# Binding the sheet edge of an InaA family kinase

The surface covered by this 63-residue minibinder was mostly β-sheet, with aromatic and aliphatic side chains at its center and charged ones around the rim. It belongs to a lipopolysaccharide kinase InaA family protein from Aliarcobacter, possibly just one domain of it. All structures and binding effects described here were computed, and none was measured.

Target: MYTFFKKSKAQKSYEYALKINEFTPKPIGFIEFYKYGLLDESYFLSEKFDYNFTIREPLLDINFPNKNEILKSFAKFTFDLHQAGIFHFDYSPGNILIKEENNNFIFKIVDINRMKFFDLELDDRLKNFSKLWAKDDDLKIIIKEYAKFLKVDENELITRAINFSHKHKAKINLKKRLKGKKVVD

Starting binder: MRTAKLYLAKDFPTELRLFVVNDGEEYDATLDEFALDDDDDDDDGNYWVIRLDDGTEVVAQRV

Modelled complex:
Amino acid sequence: MYTFFKKSKAQKSYEYALKINEFTPKPIGFIEFYKYGLLDESYFLSEKFDYNFTIREPLLDINFPNKNEILKSFAKFTFDLHQAGIFHFDYSPGNILIKEENNNFIFKIVDINRMKFFDLELDDRLKNFSKLWAKDDDLKIIIKEYAKFLKVDENELITRAINFSHKHKAKINLKKRLKGKKVVD
Amino acid sequence: MRTAKLYLAKDFPTELRLFVVNDGEEYDATLDEFALDDDDDDDDGNYWVIRLDDGTEVVAQRV
Repeated sequence: MYTFFKKSKAQKSYEYALKINEFTPKPIGFIEFYKYGLLDESYFLSEKFDYNFTIREPLLDINFPNKNEILKSFAKFTFDLHQAGIFHFDYSPGNILIKEENNNFIFKIVDINRMKFFDLELDDRLKNFSKLWAKDDDLKIIIKEYAKFLKVDENELITRAINFSHKHKAKINLKKRLKGKKVVD
Repeated sequence: MRTAKLYLAKDFPTELRLFVVNDGEEYDATLDEFALDDDDDDDDGNYWVIRLDDGTEVVAQRV
């Protein structure tokens, strides 16, 4: 068995963008910079997507215009992503771009170099919402809509998704308290 | 010495001209000028907007 040079993050981003099509801005190419024959920096090139906001804004502002419609549309987008077998490892608010057009919402994901492709099981699907840091009420709106597309009882899915969300928040908050304690020292 | 390799999608225009858009002005840029901006204090997540001959805007994101 032989080993080739590892693909750069930029090359992986380009290849994954080609694979996931409309879910991400159109890939154009990539640039690799080398120092002394070694990869130094790399850049992923994509068509500029003129988004208006990320999912962060509706999740942070209870009064965000059209919040409920955006969250429901986001649930559909995420369902379509999952149905295509696409698992984004960093499904956080800043990586989910939204363009508003004629009372429609167009979603694109970014930061795609660490994605995986497989048939997602229910737990994979529900865990993917945990990095949103959504409040429980907002997560309920998202999962209620998502459950309609799976044709599964929404109450069970909501309960499981909230549990995954709380576990994630507790894990990260514990790390922050430990670091803050060290910094006070 | 720093060298660069550029890879473009096959269905892209055959000539890529690098433009730097700075304060509403455009000028031709080289890969060396592109690389010189890497010592700026704007860290990860920094990106350039590049405009092509056909008017397409391209985001170059450091990854």

Binder strand 1 paired with the target's backbone between Ile28 and Tyr34, and strand 5 did so between Ser42 and Lys48. The binder's helix lay over the target's Ile31, Phe33 and Tyr43. Each mutant was made from, and compared with, the best design so far, called the baseline.

## The helix and the pairing strands

A35P + D38I was evaluated for its effect on binding, and the prediction was favorable. In the binder's helix, Ala35 had packed against the target's Phe33, whereas Pro35 made a backbone hydrogen bond to the target's Tyr43. Neither Asp38 nor Ile38 made steady contact, and binder Arg2 lost its salt bridge to the target's Asp40. A less polar helix may have suited this aromatic patch. Both mutations entered the baseline.

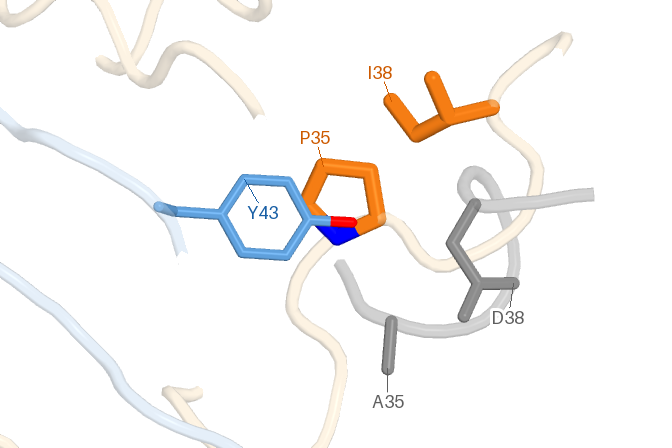
A35P + D38I near the target's Tyr43, with the old binder overlaid on the new pose, old side chains gray, new ones orange and target residues blue. Here and below, any dashes link polar atoms that lie close in one sampled model; only those that persist from model to model count as bonds in the text.

Predicted affinity following A9F + R62F turned out far lower, and the complex could not be modelled reliably. Binder Ala9, in a loop, had hydrogen-bonded to the backbone of the target's Ile28. Arg62, on strand 5, had packed against the target's Glu41 and Tyr43 and formed a salt bridge with Glu41. Crowding at position 9 or the lost charge at 62 could have been responsible.

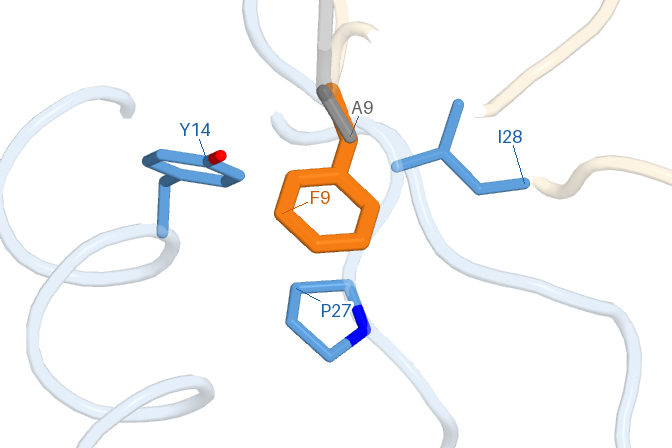
A9F beside the target's Tyr14, Pro27 and Ile28.

Introducing Y7K + L31M + E57R gave a decline in predicted binding. Binder Tyr7, on strand 1, had packed against the target's Tyr14 and Phe30 and bonded to the Phe30 backbone; lysine kept none of this. In the helix, Met31 lost the contact Leu31 had made with the target's Ile31. On strand 5, Arg57 traded a salt bridge with the target's Lys48 for one with Asp50, leaving two positive charges close together. Any of these could have contributed.

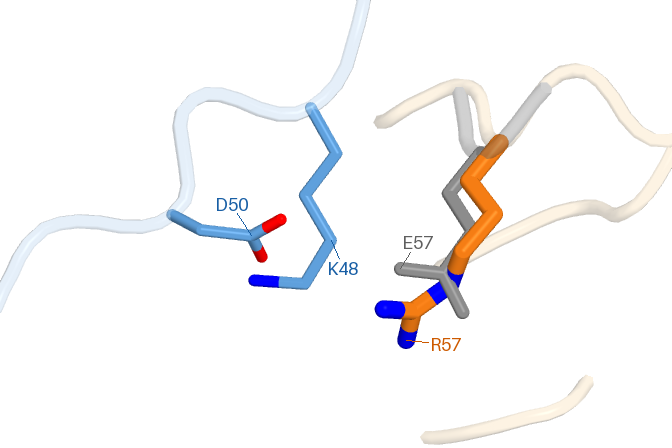
E57R with the target's Lys48 and Asp50.

The predicted effect of T3L + R62I was much weaker binding, with no trustworthy pose. Binder Thr3 had paired strand 1 with the backbone of the target's Tyr34, and isoleucine could not reproduce the salt bridge from Arg62 to the target's Glu41. Both hydrophobic replacements of Arg62 thus accompanied a large loss, suggesting that its charge mattered, although neither was tested alone.

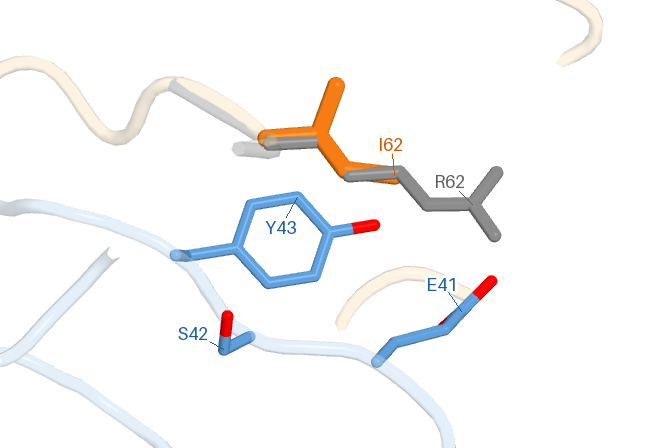
R62I beside the target's Glu41, Ser42 and Tyr43.

## Strand 1 and the adjoining loop

For Y7F + D11E, the computed verdict was favorable. Binder Phe7 retained the packing against the target's Tyr14 and Phe30 and the backbone bond, so the hydroxyl seemed dispensable. In the loop, Asp11 had made no steady contact, but Glu11, one methylene longer, formed a salt bridge with the target's Lys26. That extra reach plausibly explained the gain. Both mutations were carried forward.

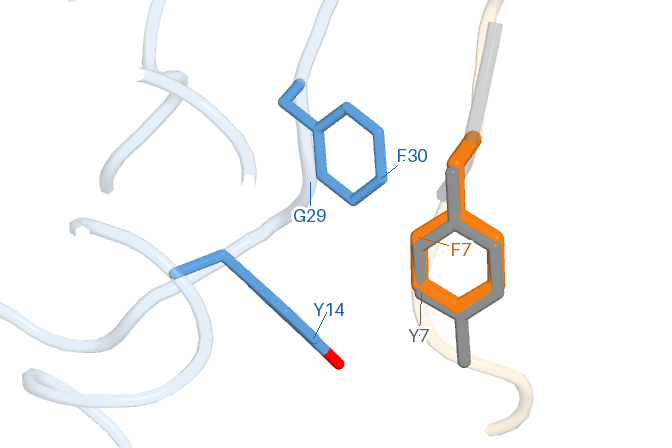
Y7F with the target's Tyr14, Gly29 and Phe30.

Modelled affinity after F12Y + A60V came out lower. Binder Phe12, in the loop, had packed against the target's Lys26 and Ile28; tyrosine kept Ile28 and hydrogen-bonded to Glu47. On strand 5, Val60 extended alanine's contact with the target's Tyr43 to Leu45. Binder Glu57, however, now sat near the target's like-charged Asp50. Added contacts did not guarantee a better prediction.

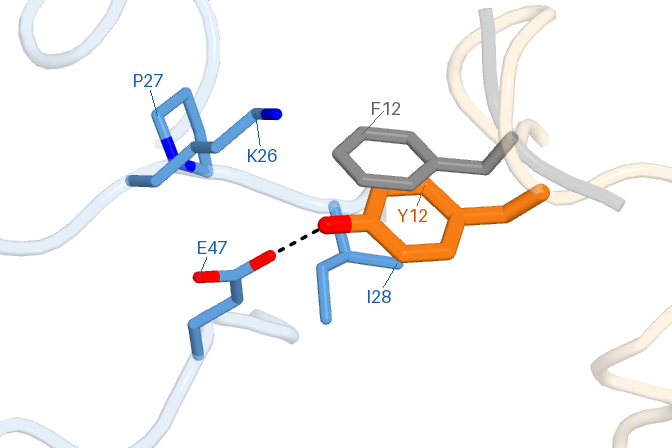
F12Y among the target's Lys26, Pro27, Ile28 and Glu47.

## Strand 5 and its surroundings

With A60V + Q61V came a decline in expected binding. Binder Val60 again reached the target's Tyr43 and Leu45, and Val61 preserved glutamine's backbone bond to the target's Phe44. The approach of binder Glu57 to the target's Asp50 recurred, but otherwise the contacts offered little explanation.

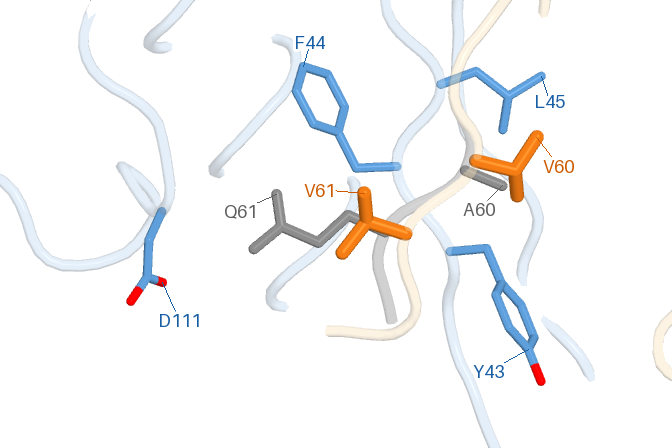
A60V + Q61V with the target's Tyr43, Phe44, Leu45 and Asp111.

F12Y + F34I + A60V was predicted to weaken binding. Binder Tyr12 and Val60 behaved as before. In the helix, Phe34 had rested on the target's Phe33 and Tyr43, while the smaller isoleucine held neither. Losing that aromatic packing may have cost something, but the other two mutations had already fallen short of the baseline on their own.

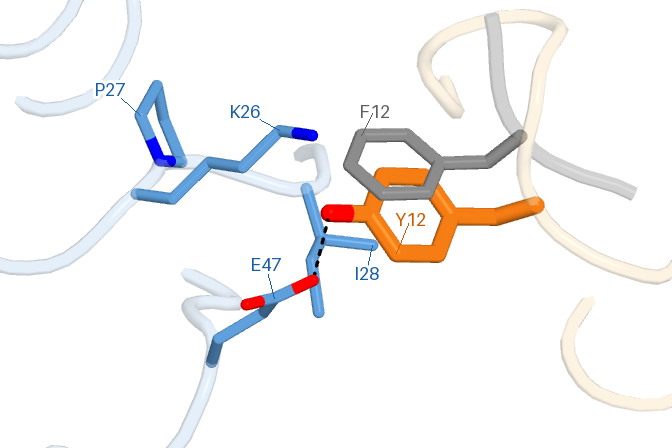
F12Y near the target's Lys26, Pro27, Ile28 and Glu47.

The computed call on F7L + A9L + V59A was strongly unfavorable, and no dependable pose emerged. Binder Phe7 and Ala9 had both touched the target's Tyr14 and bonded to its sheet edge. Val59 had paired with the target's Ser46 and packed against Lys48. The mutant removed a ring, enlarged a small residue and shortened a strand-favoring one, so the cause remained uncertain.

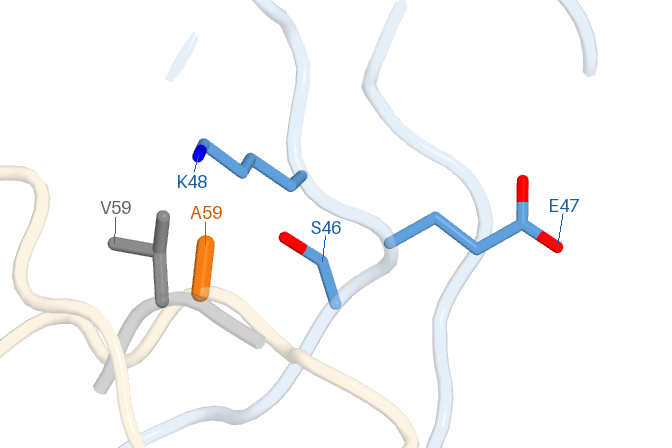
V59A beside the target's Ser46, Glu47 and Lys48.

Predicted affinity following E15S + A60V turned out lower. Binder loop position 15 made no steady contact with either side chain, and Val60 again added the target's Leu45. Elsewhere, binder Glu11 lost the target's Lys26, Leu31 lost the target's Ile31, and Glu57 neared the target's Asp50. These indirect shifts may have outweighed the extra packing.

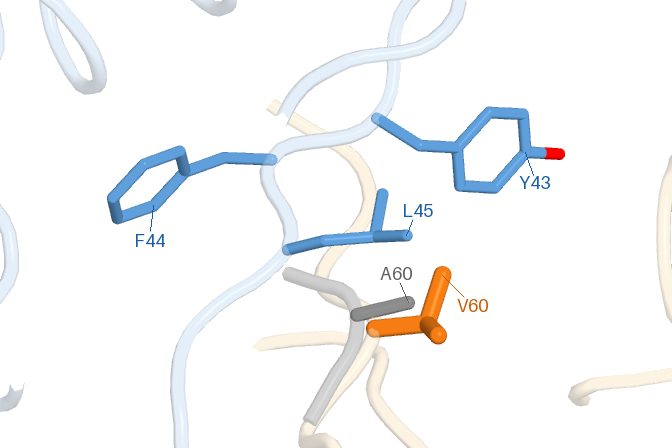
A60V with the target's Tyr43, Phe44 and Leu45.

Introducing D37L + N46G + A60V brought a large improvement in modelled binding. Binder position 37, in the helix, made no steady contact before or after. Loop residue Asn46 had made none either, and glycine only grazed the target's Tyr43. Val60 packed against the target's Tyr43 and Leu45.

The helix contacts also rearranged: binder Leu31 and Phe34 lost theirs, while Pro35 gained the target's Ile31. Binder Arg2 gained salt bridges to the target's Asp40 and Glu41. Since A60V had previously appeared only in poorer mutants, its partners may have helped reseat the helix, though neither was isolated. All three joined the baseline.

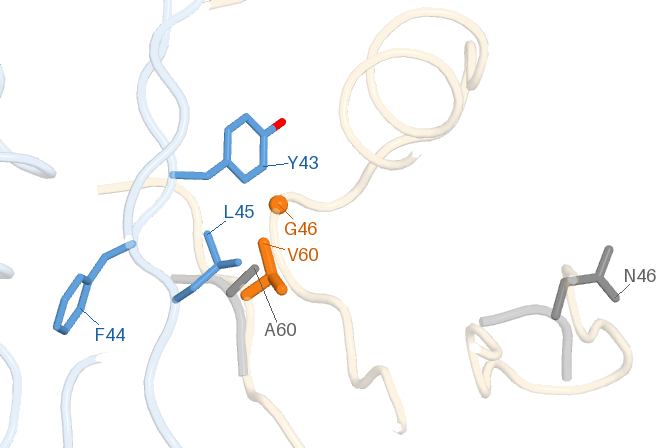
A60V and N46G near the target's Tyr43, Phe44 and Leu45.

## The binder's N-terminal segment

The expected effect of F12Y + I50V was far weaker binding. Binder Tyr12 kept the target's Ile28, added Lys26 and bonded to Glu47. Position 50, on strand 4, had no steady target contact either way. Binder Lys5 lost the target's Tyr34, and Asp44 lost its hydrogen bond to the target's Tyr43. Every mutant containing Tyr12 fared worse, perhaps because its new bond did not repay the cost of desolvating a hydroxyl.

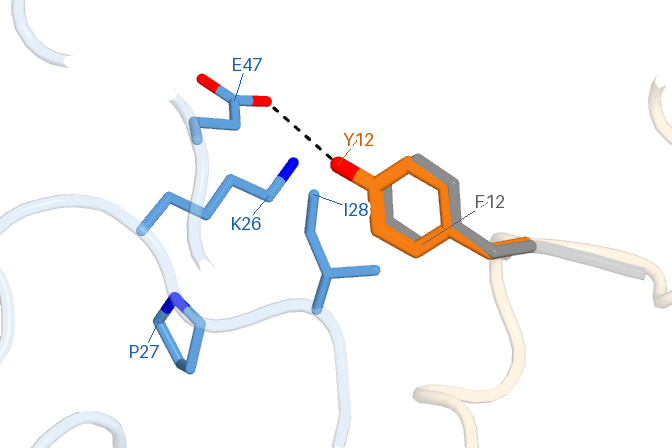
F12Y alongside the target's Lys26, Pro27, Ile28 and Glu47.

K10P + P13D drew a strongly unfavorable prediction. Neither binder loop position had touched the target steadily, and afterward Pro10 merely brushed the target's Tyr14. The contacts did not explain the loss, although relocating a proline could have strained the loop carrying Ala9, Glu11 and Phe12.

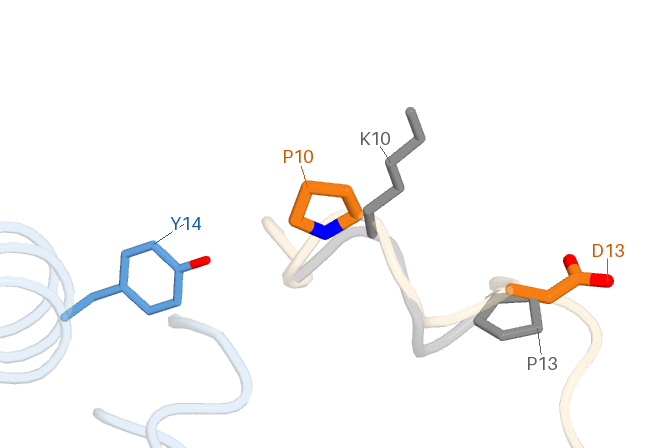
K10P + P13D near the target's Tyr14.

Computed affinity after K5H + L6I was much lower. On binder strand 1, His5 kept the backbone bond to the target's Glu32 and the packing on Tyr34, and Ile6 still touched the target's Ile31. Yet binder Glu11, Pro35 and Asp44 lost their contacts with the target's Lys26, Ile31 and Tyr43, respectively. Altered side-chain shapes may have shifted the wider interface.

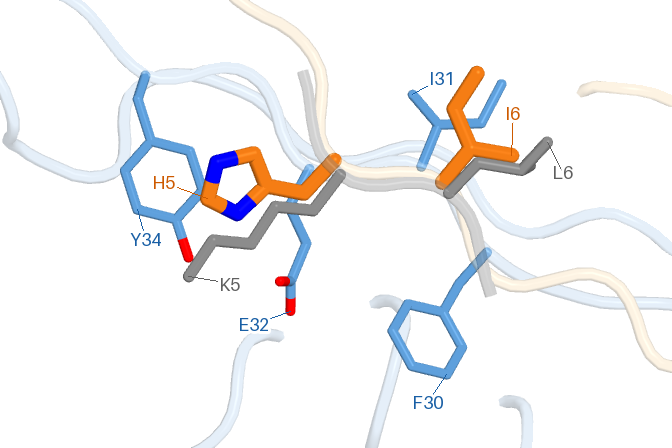
K5H + L6I with the target's Phe30, Ile31, Glu32 and Tyr34.

Introducing R2K + F12M produced a steep decline in predicted binding. Binder Arg2 had packed against the target's Phe33 and Lys35 and formed salt bridges with Asp40 and Glu41; lysine retained only Lys35. Met12 still touched the target's Ile28, but binder Glu11 and Asp44 again lost their partners. Arginine's broad guanidinium group probably served the acidic pair better than a single amine.

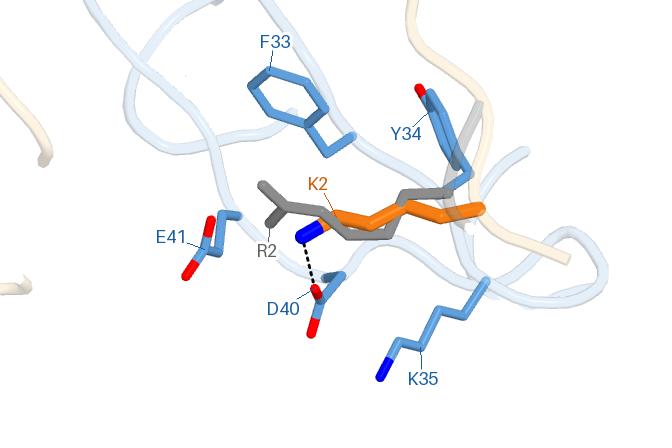
R2K among the target's Phe33, Tyr34, Lys35, Asp40 and Glu41.

## What the target's surface favors

The best design combined Y7F + D11E + A35P + D37L + D38I + N46G + A60V. It had a confidently modelled interface and was predicted to bind far better than the starting binder.

Final binder: MRTAKLFLAKEFPTELRLFVVNDGEEYDATLDEFPLLIDDDDDDGGYWVIRLDDGTEVVVQRV

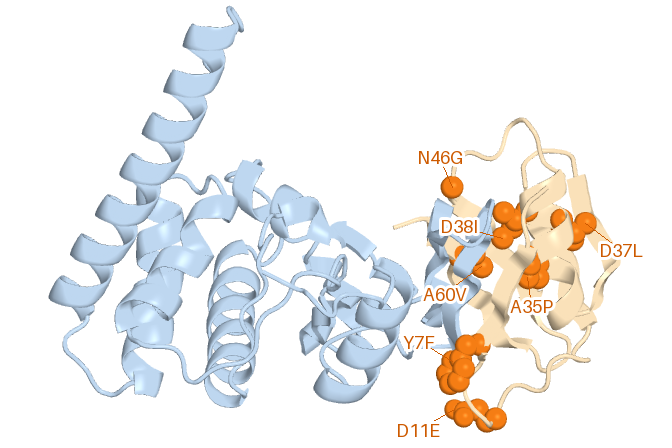
The final complex, with the target pale blue, the binder pale orange and side chains changed from the start as orange spheres.

The predictions favored backbone pairing through binder strands 1 and 5, supported by nonpolar packing. That meant an aromatic ring at position 7 against the target's Tyr14 and Phe30, a small residue at 9, and phenylalanine at 12 against the target's Ile28. In the best design, binder Pro35, Ile38 and Val60 covered the target's Ile31, Phe33, Tyr43 and Leu45, though Val60 appeared in a better mutant only alongside Leu37 and Gly46.

At the rim, the models favored arginines at binder positions 2 and 62 facing the target's Asp40 and Glu41, and glutamate at 11 reaching the target's Lys26. They argued against bulk at 9, tyrosine at 12, hydrophobic replacements at 62, positive charge at 7 or 57, and reshaping strand 1 or its loop. Because mutations always came in groups, each preference remains an inference.